Biochemist: The target is the molybdopterin biosynthesis protein MoeB from Occultella, possibly just one domain of it: MAITTGTTWDIVLNAVPTRTTVEQAVSARAAYQDALHSRAVVVDLRPADDRAGSGAIHPDLGAVTIEPRELPTWLVHSGRGTDAILLTQDGTLAAELAAGLDAVGIARTSYVTGGFTAWRTAGLPVITAG

Our starting design is a 64-residue minibinder: SLYDYSWEDFKTRRGRRELVAAFLLEVVKLLVRAFLERHGERDKAAAERLYEEAKPLLEAWLNQ

Where does it sit?

Structural biologist: On a largely helical, nonpolar surface of the target, taking in Trp9 to Leu13, Pro68 to Val76, and Thr92 to Ile106. The binder's second helix lies across the middle, flanked by its first and third. All structures and binding changes here are computed predictions, not observations.

Biochemist: Tell me if the L19F swap compromises binding.

Structural biologist: It doesn't; it greatly strengthens predicted binding. Leu19, in the binder's second helix, has no steady contact, whereas Phe19 reaches the target's Pro68 and Leu97. The binder's Trp7 and Phe10 also gain contacts. The larger ring probably fills nonpolar space that leucine leaves open. This becomes the best design so far.

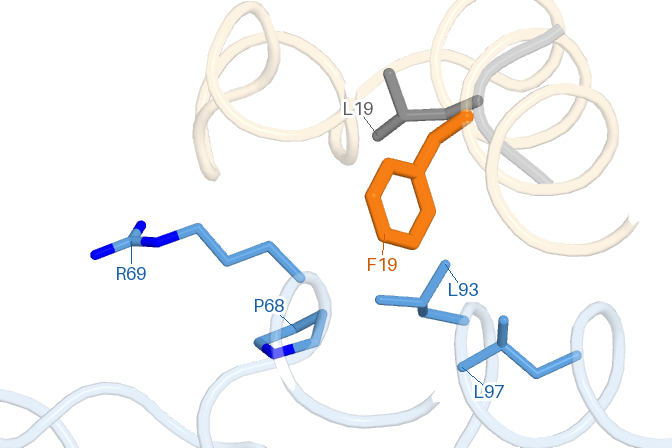
L19F near the target's Pro68, Leu93 and Leu97, with the old side chain gray, the new one orange and target residues blue. In every panel, a dashed line is a polar contact in that particular model; the description keeps to bonds found in a majority of the models.

Biochemist: Describe the change in predicted affinity resulting from E41G with W61F.

Structural biologist: Predicted affinity holds about steady, so neither swap is kept. Both are in the third helix, where position 41 has no lasting contact either way. Phe61 covers the target's Gly100 and Ala103 as tryptophan does, and adds Ala99. A smaller ring seems adequate against these small residues.

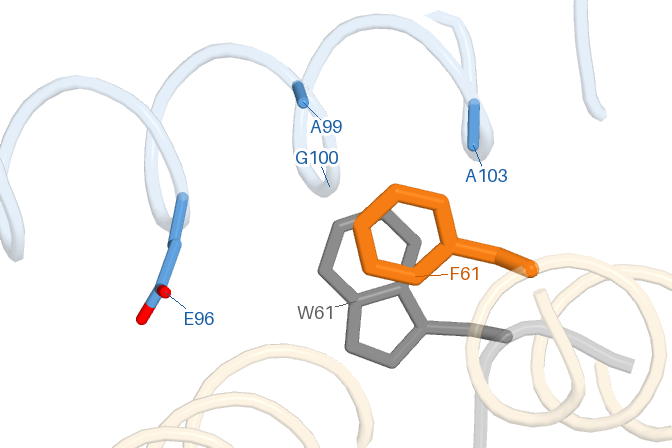
W61F beside the target's Ala99, Gly100 and Ala103.

Biochemist: What is the expected affinity change for the candidate with F10Q and A34I?

Structural biologist: A predicted decrease. In the first helix, Phe10 lies against the target's Pro68 and Leu93, while glutamine keeps only Leu93. In the second, Ile34 settles against the target's Val12 and Val76, where alanine makes little contact. Losing the ring may outweigh that gain, but the swaps aren't separated.

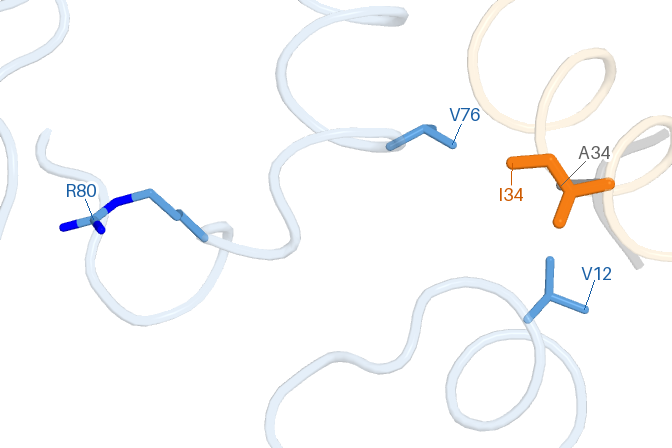
A34I with the target's Val12, Val76 and Arg80.

Biochemist: Tell me whether the candidate with Y3D and L31K gains or loses affinity.

Structural biologist: Neither; modelled affinity is about unchanged. In the binder's opening loop, Asp3 replaces tyrosine's packing against the target's Arg69 with a salt bridge. In the second helix, Leu31 touches the target's Trp9, Leu13, Val76 and Ile106, and lysine retains only Leu13. The effects may cancel, or both may be small. Neither swap is kept.

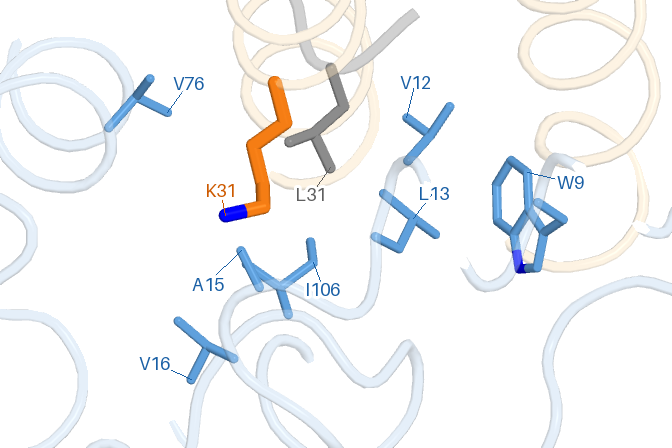
L31K among the target's Trp9, Leu13, Val76 and Ile106.

Biochemist: True or false: D43G with L50F makes it a weaker binder.

Structural biologist: False, it is predicted to bind more strongly. Both swaps are in the third helix. Leu50 meets the target's Thr8 and Trp9, while Phe50 meets Trp9 and Val12, a more hydrophobic pair that should suit a ring. Position 43 has no steady contact, though glycine could affect the backbone. Both swaps enter the best design so far.

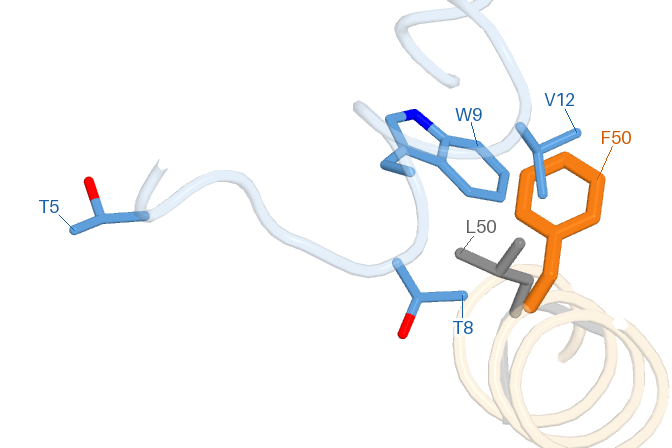
L50F near the target's Thr8, Trp9 and Val12.

Biochemist: Does L31K with A54K cost us anything in binding?

Structural biologist: No, it gains predicted binding, and both swaps carry forward. In the third helix, Ala54 touches the target's Trp9, whereas Lys54 lies along Val104 and Ile106 and hydrogen-bonds to the backbone of Val104 and Gly105. Lys31 keeps the target's Val76, loses Val16 and bonds to the backbone of Ile106. Lysine plausibly suits the free carbonyls where this target helix ends. The pose also shifts, bringing the binder's Phe50 against the target's Leu13 and Asn14.

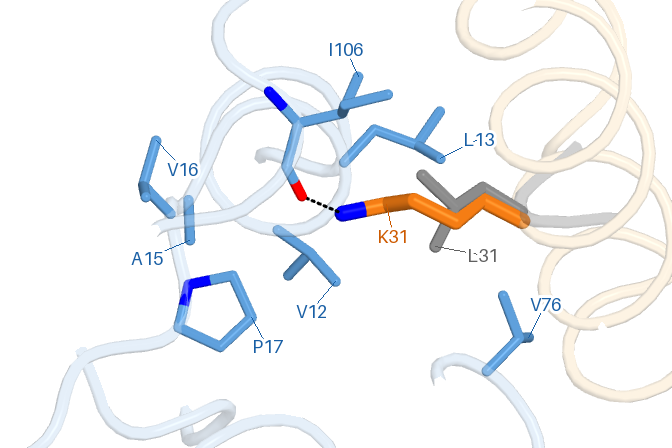
L31K with the target's Val16, Val76 and Ile106.

Biochemist: Tell me if F35M with F50L compromises binding.

Structural biologist: Yes, predicted binding is compromised. Phe35, in the second helix, rests against the target's Trp9, Val12 and Leu13, and Phe50 against its Leu13 and Asn14. Neither replacement holds a steady contact. This target helix appears to favor broad rings, though I can't divide the loss between the swaps.

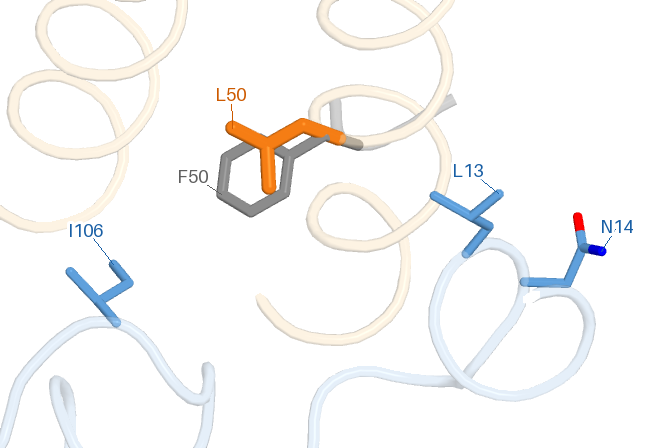
F50L beside the target's Leu13, Asn14 and Ile106.

Biochemist: Describe the change in predicted affinity from L24A with A34E.

Structural biologist: Predicted affinity stays about level, and the best design so far stands. Shortening Leu24 in the second helix gives up its packing against the target's Gly100 and Leu101. Meanwhile Glu34 forms a salt bridge to the target's Arg80, where alanine only grazes the surface, and the binder's Arg17 pairs with the target's Glu96. New charge pairs may offset lost packing.

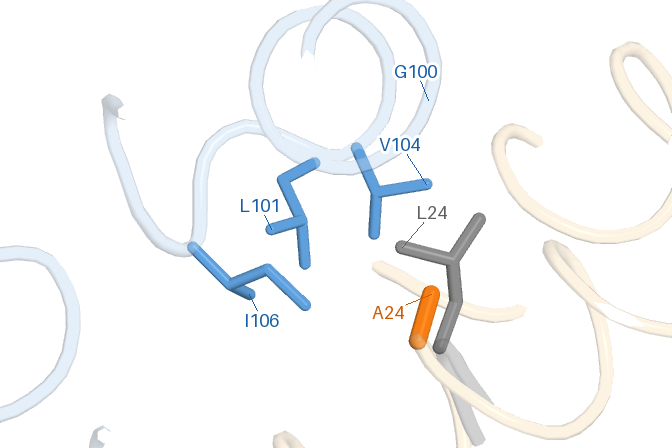
L24A near the target's Gly100, Leu101, Val104 and Ile106.

Biochemist: What affinity change is expected for W7L with F50R?

Structural biologist: A decrease is expected. Trp7, in the first helix, spans the target's Pro47, Pro68, Thr88 and Leu93, while leucine reaches only Pro47. Arg50 still touches the target's Leu13 and hydrogen-bonds to Asn14, but the binder's Arg16 loses its salt bridge to the target's Glu96. Losing tryptophan's breadth is a plausible cause, though either swap could contribute.

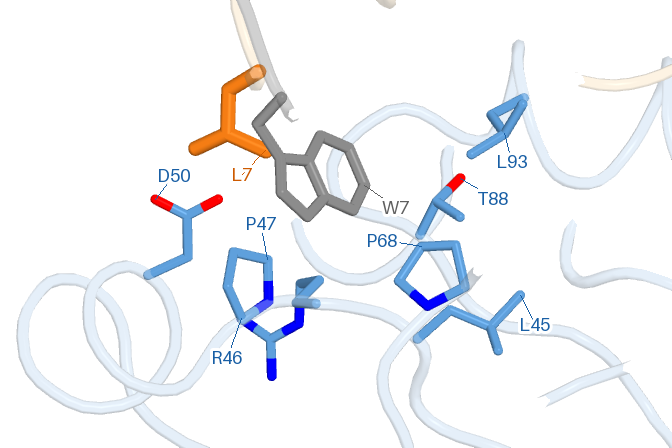
W7L among the target's Pro47, Pro68, Thr88 and Leu93.

Biochemist: Tell me whether F19V with E53Y gains or loses affinity.

Structural biologist: It loses a great deal of predicted affinity. Val19 lacks the ring's contact with the target's Pro68, and the binder's Leu2 comes away from the target's Arg69 and Pro72. In the third helix, Glu53 only brushes the target's Asn14, and tyrosine finds no steady partner. The contacts point toward position 19, but this pair alone can't establish that.

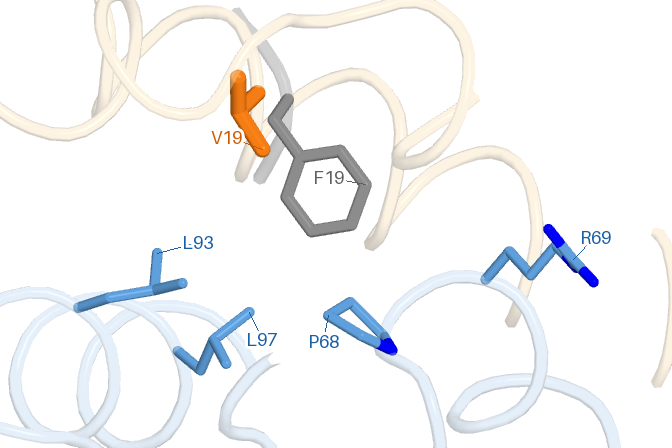
F19V with the target's Pro68, Arg69, Leu93 and Leu97.

Biochemist: True or false: A47M makes it a weaker binder.

Structural biologist: True, it is predicted to be weaker. Ala47, in the third helix, sits just within reach of the target's Leu13, and methionine makes no stable contact. The binder's Lys54 and Trp61 lose some packing while Lys31 gains some. These contacts don't clearly explain the loss.

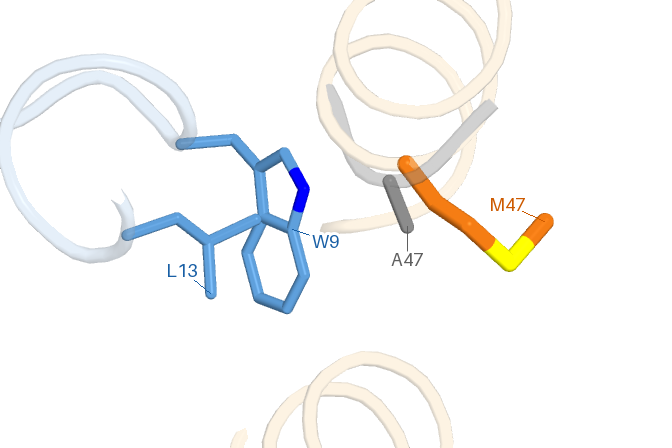
A47M near the target's Trp9 and Leu13.

Biochemist: Does R16P with F50L cost us anything?

Structural biologist: Yes, much of the predicted binding is lost. Arg16 lies along the target's Thr92, Leu93 and Glu96, forming a salt bridge with the glutamate. Proline keeps almost none of that and, lacking an amide hydrogen, may disturb the second helix. The pose shifts, with Leu50 meeting the target's Ile3 and Trp9 instead of Leu13 and Asn14. Both swaps could be costly.

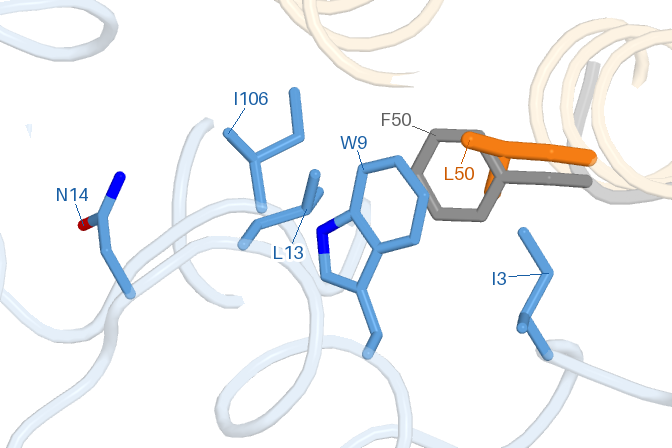
F50L among the target's Ile3, Trp9, Leu13 and Asn14.

Biochemist: Tell me if K31M compromises binding.

Structural biologist: No, modelled binding is intact, though without a gain Lys31 stays. Methionine trades lysine's contact with the target's Val76 and its backbone hydrogen bond for packing against Leu13 and Ile106. That bond therefore looks dispensable, which hints that Lys54 matters more in the earlier lysine pair, although A54K is never assessed alone.

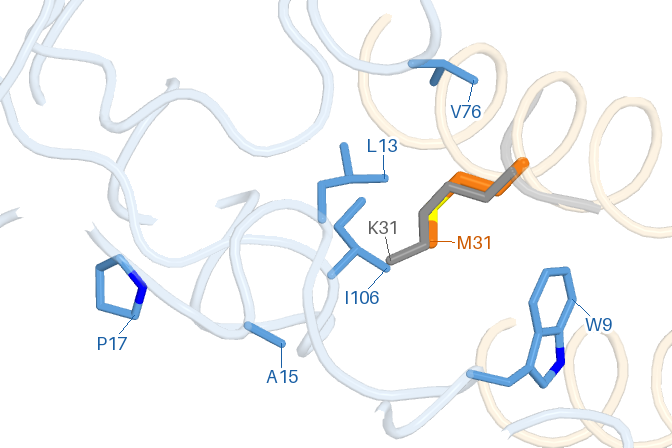
K31M beside the target's Leu13, Val76 and Ile106.

Biochemist: Describe the change in predicted affinity resulting from F50S.

Structural biologist: Predicted affinity falls sharply. The pose shifts, and Ser50 sits by the target's Trp9 and Val12 rather than Leu13 and Asn14. The binder's Lys54 also loses its hydrogen bond to the target's Gly105. This swap isolates position 50, and suggests that the bulky ring helps seat the third helix in a way a small polar group cannot.

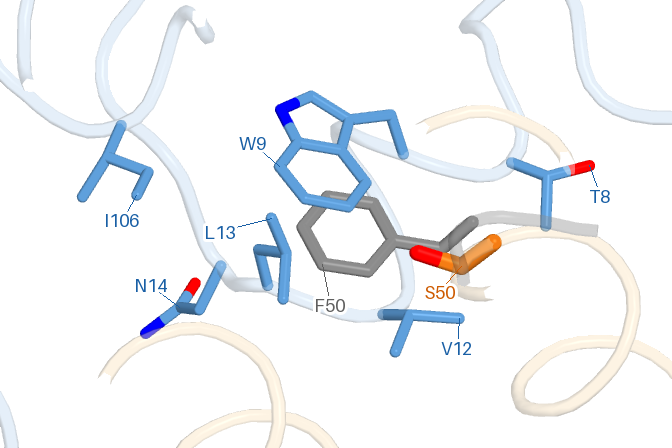
F50S with the target's Trp9, Val12, Leu13 and Asn14.

Biochemist: What is the expected affinity change for F19V alone?

Structural biologist: A large predicted decrease, so the earlier loss doesn't require E53Y. Valine again fails to reach the target's Pro68, and the binder's Leu2 and Tyr3 both lose the target's Arg69. Since leucine also fares much worse than phenylalanine here, being hydrophobic seems insufficient without the ring's reach and shape.

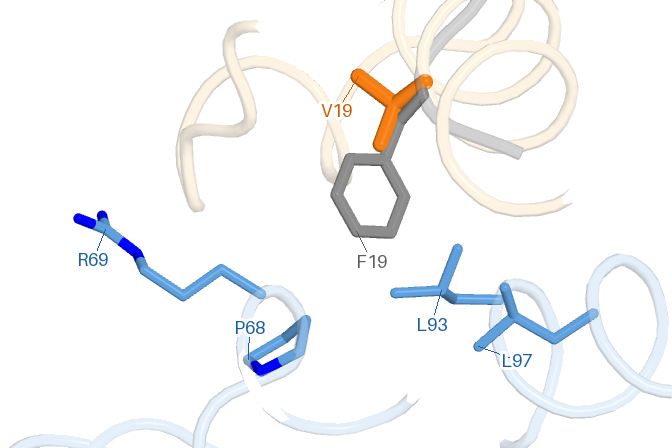
F19V near the target's Pro68, Arg69, Leu93 and Leu97.

Biochemist: Tell me whether L24E with R42I gains or loses affinity.

Structural biologist: It loses heavily in the prediction. Glu24 keeps the target's Gly100 but loses Leu101, and Ile42, in the third helix, scarcely reaches the target's Trp9, which arginine rests against. Alanine at 24 is tolerated alongside A34E, so placing a charge in this nonpolar patch may be worse than losing bulk. R42I could share the blame.

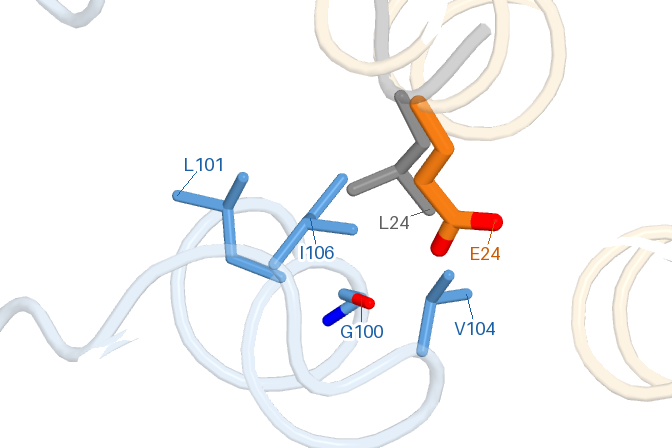
L24E beside the target's Gly100, Leu101, Val104 and Ile106.

Biochemist: True or false: V27Y with A46L makes it a weaker binder.

Structural biologist: False; its computed binding barely moves, and neither swap is kept. In the second helix, Tyr27 retains valine's contacts with the target's Pro72 and Ile106 and adds Leu75 and Val76. Position 46, in the third, stays peripheral. The pose shifts, however, and the binder's Phe50 leaves the target's Leu13 and Asn14, perhaps cancelling the added packing.

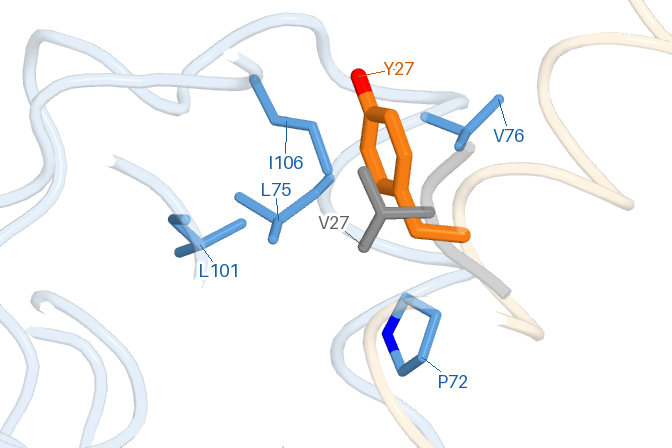
V27Y among the target's Pro72, Leu75, Val76 and Ile106.

Biochemist: Which candidate ranks best overall?

Structural biologist: The one carrying L19F, L31K, D43G, L50F and A54K. It is predicted to bind far better than the start, with a confidently modelled interface: SLYDYSWEDFKTRRGRREFVAAFLLEVVKLKVRAFLERHGERGKAAAERFYEEKKPLLEAWLNQ

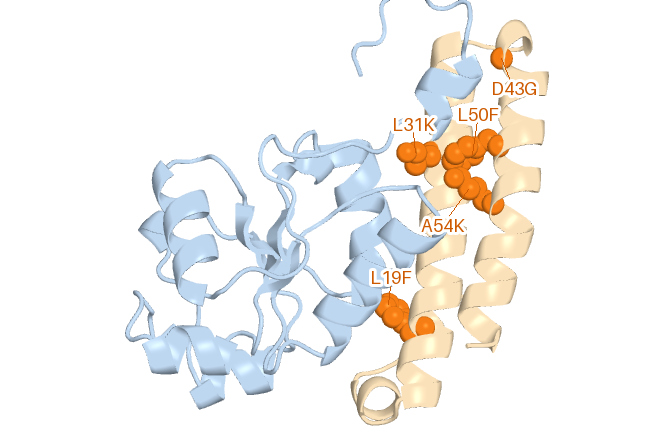
The whole final complex, with the target pale blue, the binder pale orange and side chains that differ from the start as orange spheres.

Biochemist: So what does this target want from a binder?

Structural biologist: The predictions favor aromatic rings on both sides of a hydrophobic center. The clearest cases are the binder's Phe19, against the target's Pro68, and Phe50, by the target's Leu13 and Asn14. The binder's Trp7, Phe10, Phe35 and salt-bridging Arg16 also look worth keeping, as does Lys54 for its bonds to the target's backbone, though that evidence comes from paired swaps. In the center, the binder's Phe23 and Leu30 cover the target helix around Pro72, but neither is varied.

There is some freedom: binder position 31 accepts lysine or methionine, and 61 appears to accept either tryptophan or phenylalanine. The predictions argue against smaller side chains at 19 and 50 and methionine at 47, and, less certainly, against proline at 16 or a negative charge at 24.